A phenylalanine, following a lysine and a proline in a surface loop, marks our site. It lies beside a helix rich in leucines and flanked by acidic residues. The target is a response regulatory domain-containing protein from unclassified Betaproteobacteria.

Here is the target: MATNILVVDDNPDLGLTLKLALELEGYAAEIATTGTEALARQRQNPAHVVITDIFMPDSDGFELIGTVKREFPATRIIVMSGGGQKLKRDYLSSAELMGVDATLQKPFEIGDLLKVLKSF

And here is our starting minibinder, the first baseline: MSPEEARRALATPENVEKLRGIVQRLIAILNSPDSPISASTITQANLAIAALERAEPFPPEARRELRRLLRELERLRRERRRARARQ

Predicted starting complex, target first:
């Protein structure tokens, strides 16, 4: 049975690319472009792994992380960071304190993601 | 899952064409002199090219060319970031 993954990112091309790349590696993957959509999908069909960006327009990525951790404690969370400014580093440190299972710094390659997924 | 099994399961012509379209949009960004190239852009390129290679294995020359394009994206991202920071 394939591990099912929920990819959460406001960039639809990146989300589609992640979905296709993960499916070629044998995972089942779905996409959400907002935190609200992600929670709705997670509640309907809980994923084994949620891969999410922290910084999304119209959504608080930390609120998504907190809710998934509370309602779905078995779900693993990977946070993607867009990199860049010192403020973004402060938020990634906060995600680590919330106990997310891994972080990936953009830009990353499929091998980086697979290493994390295989570690679970 | 073996690389061949993954390739067979998901290498539909539709999925391959979607990945090619994503790469073409990324090339268009390279050719636009004022477009910023973000970390998400580079990640998208890395993932799409790797996925295409899994779905349609390239001859060695084509593989080298795609890796060269990835390095060019990274180089141009650094150059364009430096140019904007100086403005």
């Amino acid at each position: 049975m394939a591990t099912n993954i929920l990819v959460v990112d406001d960039n639809p091309d990146l989300g589609l690319t992640l979905k296709l790349a993960l499916e070629l590696e044998g995972y089942a993957a779905e996409i959400a472009t907002t935190g609200t959509e992600a929670l709705a999908r997670q509640r309907q069909n809980p994923a084994h792994v949620v891969i999410t960006d922290i910084f999304m327009p119209d959504s608080d990525g930390f609120e998504l992380i907190g809710t998934v951790k509370r309602e779905f404690p078995a779900t693993r969370i990977i946070v993607m960071s867009g990199g860049g400014q010192k403020l973004k580093r402060d938020y990634l440190s906060s995600a680590e304190l919330m106990g997310v299972d891994a972080t990936l710094q953009k830009p990353f390659e499929i091998g980086d993601l697979l290493k994390v997924l295989k570690s679970f | 899952m073996s690389p061949e099994e993954a390739r067979r399961a998901l290498a539909t012509p539709e999925n391959v064409e979607k990945l090619r379209g994503i790469v073409q949009r990324l090339i268009a960004i390279l050719n636009s002199p004022d477009s910023p190239i973000s970390a998400s852009t580079i990640t998208q390129a890395n993932l799409a090219i790797a996925a295409l290679e899994r779905a349609e294995p390239f001859p060695p020359e084509a593989r080298r060319e795609l890796r060269r394009l990835l390095r060019e994206l990274e180089r141009l991202r650094r150059e364009r970031r430096r140019a904007r920071a100086r403005q």

Every structure and binding outcome you will meet is computed, and none is measured. Edits are always to the binder, and the residues it touches are the target's.

## Mutant 1: P3R

Pro3, in the binder's first helix, makes no steady contact. After P3R, predicted affinity is about the same. The arginine lands near the like-charged target Lys118, with no apparent benefit, so the baseline stays.

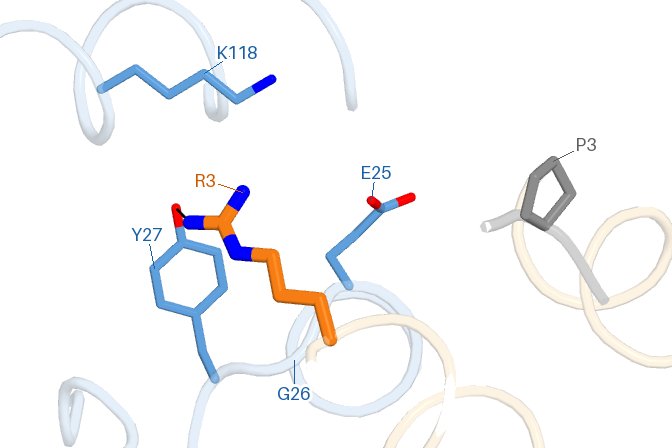
P3R near target Glu25 and Lys118, old binder overlaid, with the old side chain gray, the new orange and target residues blue. Dashes in these pictures mark polar contacts in a single prediction; the description keeps to bonds found in a majority of the models.

## Mutant 2: I42D and Q44F

In the third helix, Ile42 rests on Pro107, and Gln44 on Asp13 and Leu14. With I42D and Q44F, predicted binding comes out stronger, and this becomes our baseline. Asp42 still meets Pro107, Phe44 covers Asp13 and Thr17, and the binder's Arg7 gains a salt bridge to Glu25. The ring may cover this helix better, though we cannot separate the edits.

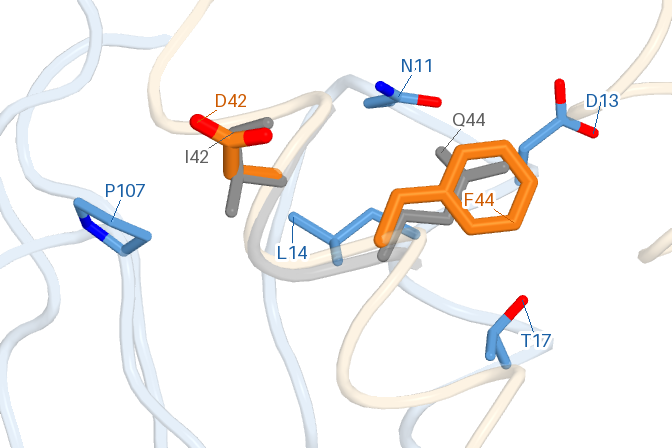
Q44F and I42D with target Asp13, Leu14, Thr17 and Pro107.

## Mutant 3: P3F and L19S

Pro3 now touches Glu25, while Leu19, in the second helix, lies against Leu20. Modeling suggests that, upon P3F and L19S, the binder loses much of its affinity. No reliable pose emerges. Losing the leucine pairing is a plausible cause, but the new ring could also contribute.

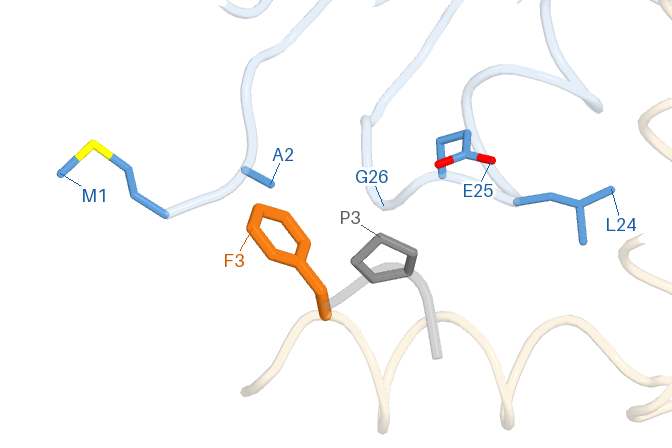
P3F, overlaid on the earlier pose, near target Leu24 and Glu25.

## Mutant 4: A55I

Ala55, in the loop after the third helix, has no lasting contact. Upon A55I, the complex is predicted to form more readily, and we carry the edit forward. Ile55 reaches Leu24, probably burying more nonpolar surface. The binder's Ala6 also meets Leu24, and its Arg81 pairs with Glu109.

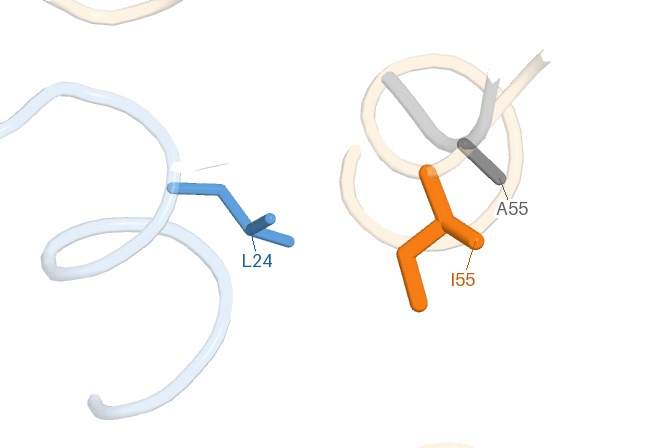
A55I beside target Leu24.

## Mutant 5: F44Y and A48V

Phe44 now spans Asp13, Leu14 and Thr17, which Ala48 only grazes. Per the model, binding after F44Y and A48V moves sharply downward. Tyr44 loses Thr17, and Val48 gains nothing. Either the hydroxyl or the branched valine may disturb a close fit.

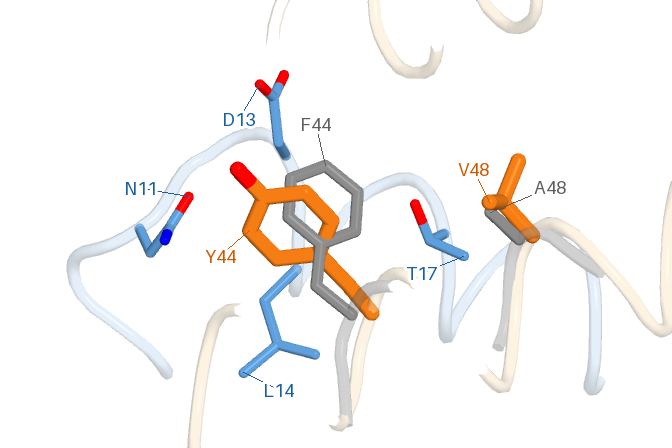
F44Y and A48V with target Asp13, Leu14 and Thr17.

## Mutant 6: L47F

Leu47, midway along the third helix, nestles against Leu18 and Ile110. After L47F, predicted affinity is lower. The ring adds Leu14, Thr17 and Phe108, but the binder's Arg81 loses its salt bridge. Touching more need not mean fitting better, and phenylalanine may be too bulky here.

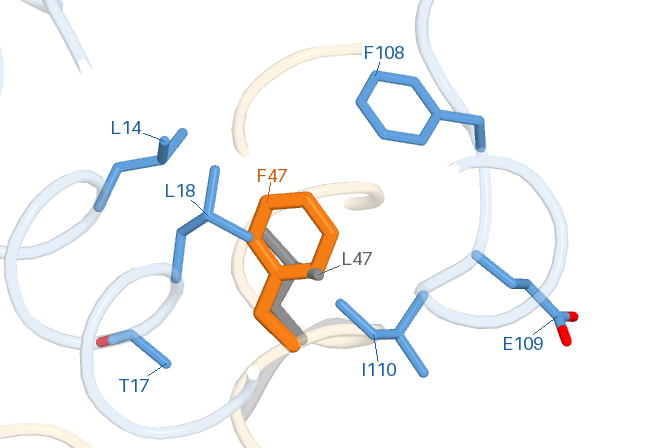
L47F among target Leu14, Thr17, Leu18, Phe108 and Ile110.

## Mutant 7: S40E and R54Y

At opposite ends of the third helix, Ser40 hydrogen-bonds to Lys106, and Arg54 lies on Leu24 and forms a salt bridge with Glu25. With S40E and R54Y, computed binding comes out weaker. Glu40 pairs with Lys106 and bonds to Asn11, but approaches the acidic Asp9 and Asp53. Tyr54 swaps the salt bridge for a hydrogen bond. Either charge change could be costly.

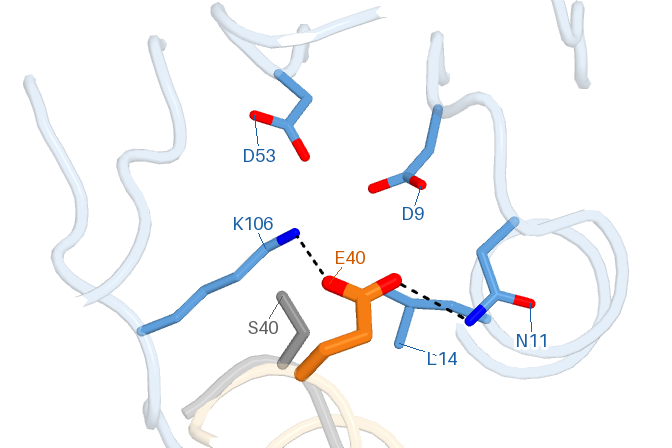
S40E among target Asp9, Asn11, Asp53 and Lys106.

## Mutant 8: R25A and L47E

Arg25, in the second helix, forms a salt bridge with Asp13, and Leu47 contacts Leu18 and Ile110. Modeling suggests that, upon R25A and L47E, the binder loses a great deal of affinity. The model cannot place it confidently. Removing a charge pair and pushing an acid into a greasy patch are both likely penalties.

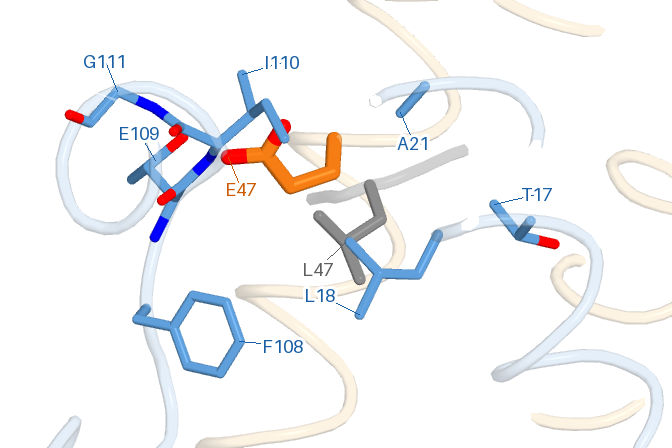
L47E, overlaid on the earlier pose, near target Leu18, Phe108 and Ile110.

## Mutant 9: A50V

Ala50, in the third helix, sits against Ile110. Upon A50V, the complex is predicted to form far less readily. Valine keeps that contact, while the binder's Arg81 loses Glu109. The contacts hardly explain so large a drop, though valine may crowd the spot or strain the helix.

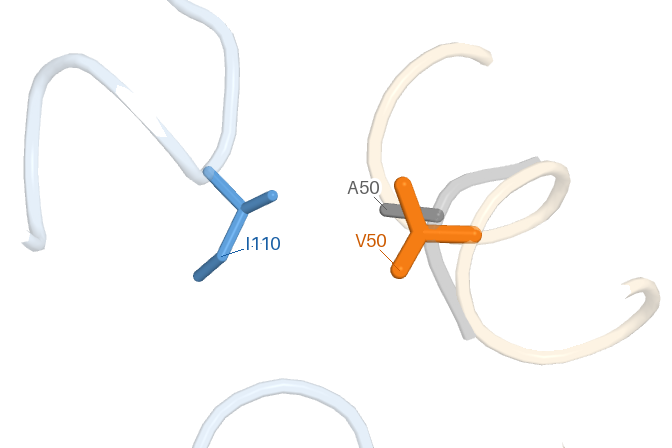
A50V beside target Ile110.

## Mutant 10: L10I and S40G

Leu10, in the first helix, touches Glu23 and Leu24, and Ser40 bonds to Lys106. Per the model, binding after L10I and S40G moves neither up nor down appreciably, so we keep the baseline. Ile10 retains both partners, while Gly40 only brushes Lys106. The serine's hydrogen bond looks dispensable.

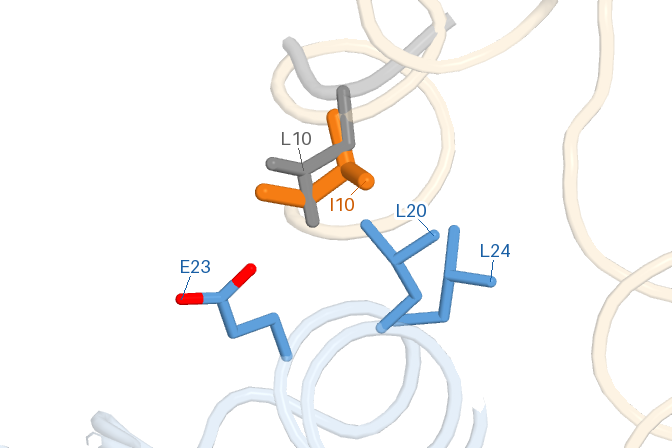
L10I with target Leu20, Glu23 and Leu24.

## Mutant 11: R54W

We return to Arg54, lying on Leu24 and paired with Glu25. After R54W, predicted affinity is much lower. Tryptophan scarcely reaches Glu25, and the binder's neighboring Ile55 loses Leu24. As with tyrosine, a ring seems a poor substitute for a flexible, positive side chain.

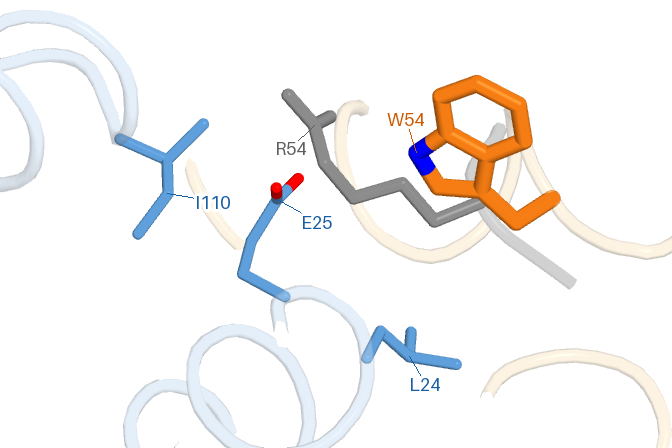
R54W near target Leu24, Glu25 and Ile110.

## Mutant 12: R7S and N46K

Arg7, in the first helix, leans on Leu24. Asn46, in the third, touches Glu109 and hydrogen-bonds to the backbone of Phe108. With R7S and N46K, modeled binding comes out far weaker. Ser7 falls almost out of reach, and Lys46 loses the backbone bond without forming a salt bridge. Either loss could matter.

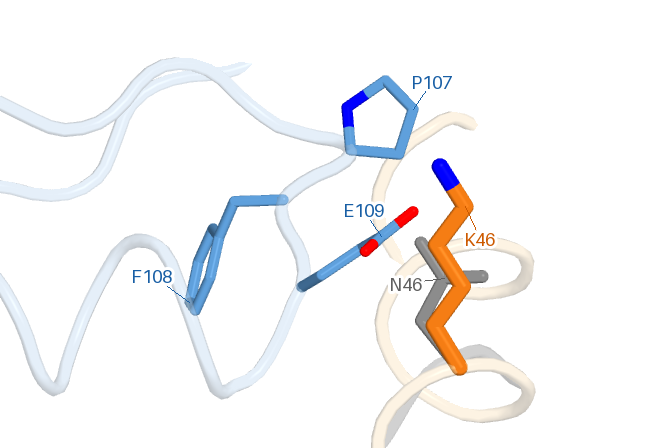
N46K beside target Pro107, Phe108 and Glu109.

## Mutant 13: E5R and S40L

Glu5, in the first helix, has no steady partner, while Ser40 has Lys106. Modeling suggests that, upon E5R and S40L, the binder's affinity falls steeply. Arg5 finds no partner either, Leu40 turns to Leu14, and the binder's Phe44 leaves Thr17. Since glycine is tolerated at position 40, bulk is a suspect, although the charge reversal may contribute.

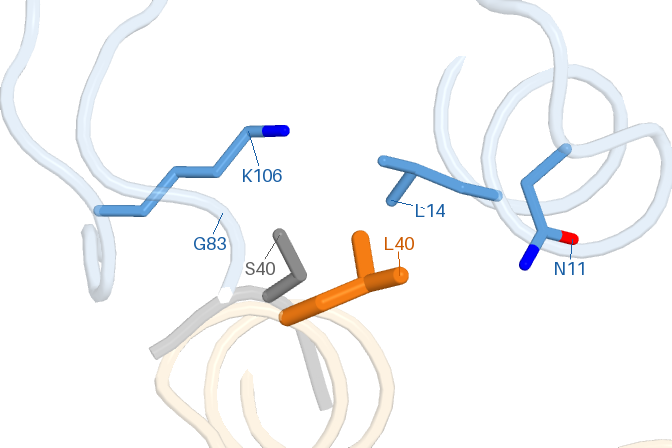
S40L near target Asn11, Leu14 and Lys106.

## Mutant 14: R25F and F44S

Arg25 pairs with Asp13, and Phe44 covers Asp13, Leu14 and Thr17. Upon R25F and F44S, the complex is expected to form much less readily. Phe25 touches Asp13 but cannot answer its charge, and Ser44 only skims the ring's former partners. Both changes probably loosen the hold on this helix.

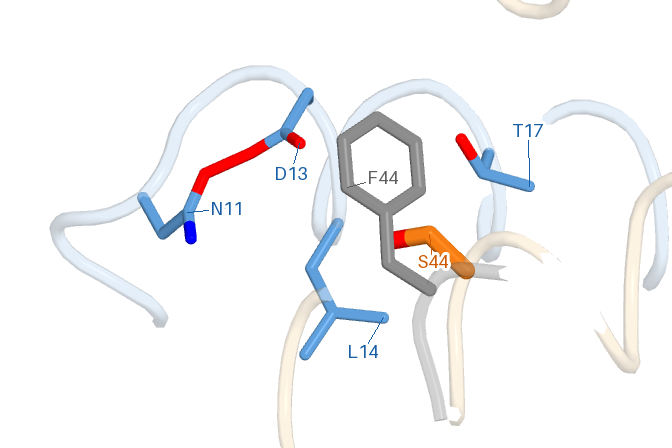
F44S with target Asp13, Leu14 and Thr17.

## Mutant 15: I22L and R25F

Ile22 rests on Asp13 and Leu16, one turn from Arg25 and its salt bridge. Per the model, binding after I22L and R25F moves far downward. There is no dependable pose to inspect. The missing arginine is again a suspect, though leucine's different shape may matter too.

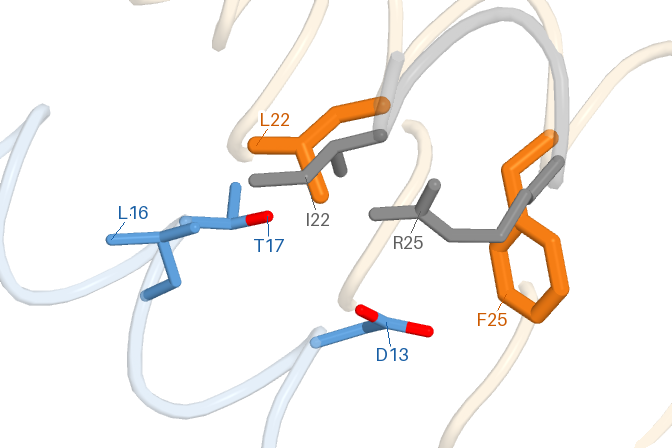
I22L and R25F near target Asp13, Leu16 and Thr17.

## Mutant 16: A39I and D42E

Early in the third helix, Ala39 touches Lys106 and Asp42 touches Pro107. After A39I and D42E, predicted affinity is far lower. The pose is uncertain, so contacts offer no explanation. Both side chains grow, and may crowd the target's loop.

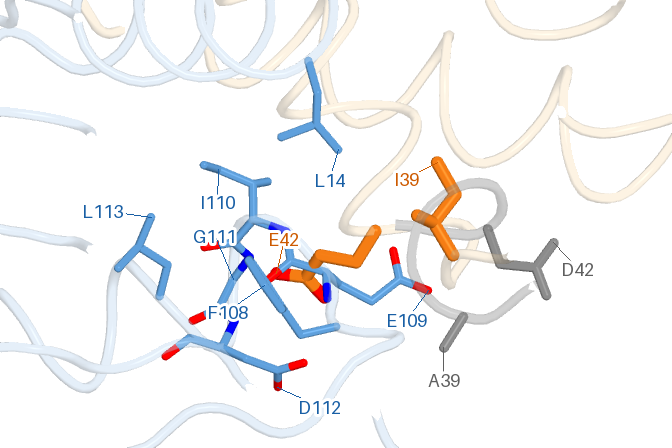
A39I and D42E, overlaid on the earlier pose, near target Phe108, Glu109 and Ile110.

## Mutant 17: R25G

Here we edit only Arg25, the partner of Asp13. With R25G, predicted binding comes out far weaker. Glycine makes no steady contact and may also loosen the helix. Every mutant lacking this arginine fares much worse, which points to the salt bridge.

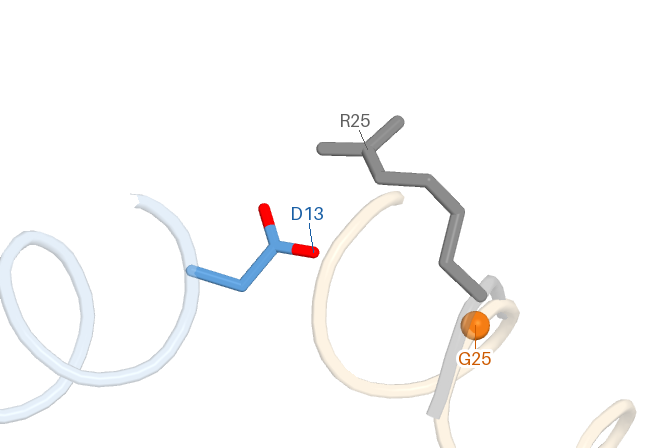
R25G near target Asp13.

## Mutant 18: E5A and Q24E

Neither Glu5 nor the second helix's Gln24 steadily touches the target. Modeling suggests that, upon E5A and Q24E, the binder gains affinity, and we keep both. The new residues make no steady contact either, although the binder's Arg7 regains a hydrogen bond to the backbone of Leu24 as its Ala6 loses that leucine. The contacts leave the gain largely unexplained.

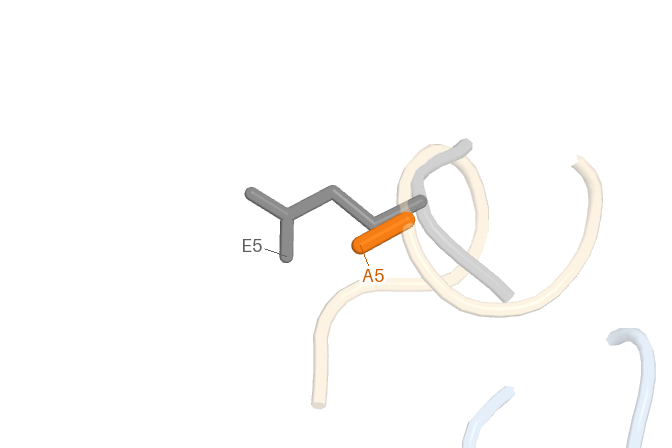
E5A, with no target residue close enough to draw.

## What this target wants

Our best design carries E5A, Q24E, I42D, Q44F and A55I, and is predicted to bind far better than the start: MSPEAARRALATPENVEKLRGIVERLIAILNSPDSPISASTDTFANLAIAALERIEPFPPEARRELRRLLRELERLRRERRRARARQ

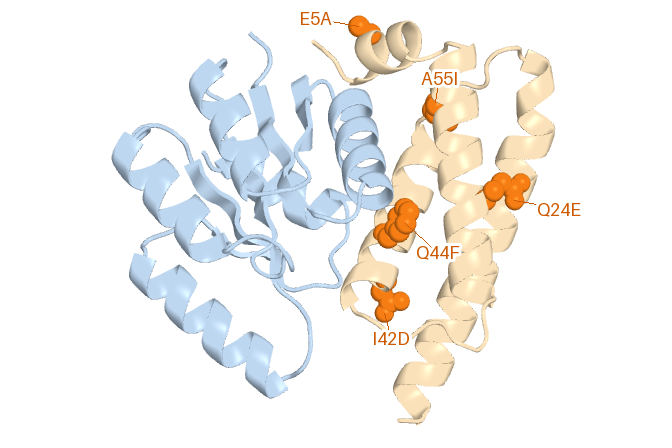
The final complex, target pale blue and binder pale orange, with side chains changed from the start as orange spheres.

The predictions favor a closely fitted nonpolar center: the binder's Phe44 over Leu14 and Thr17, its Leu47 against Leu18 and Ile110, and its small Ala50 beside Ile110. Its Ile55 extends the packing to Leu24, and its Leu19 covers Leu20.

Around that center, they favor arginines facing target acids, above all Arg25 with Asp13 and Arg54 with Glu25. Along the target's loop, the binder's Thr43 and Asn46 hydrogen-bond to the backbone of Phe108, and small residues seem to suit positions 39 and 40.

The models argue against removing those arginines and against adding bulk at binder positions 47 and 50. Less certainly, because those edits come in pairs, they discourage a charge at 47, a large side chain at 40, and serine or tyrosine at 44.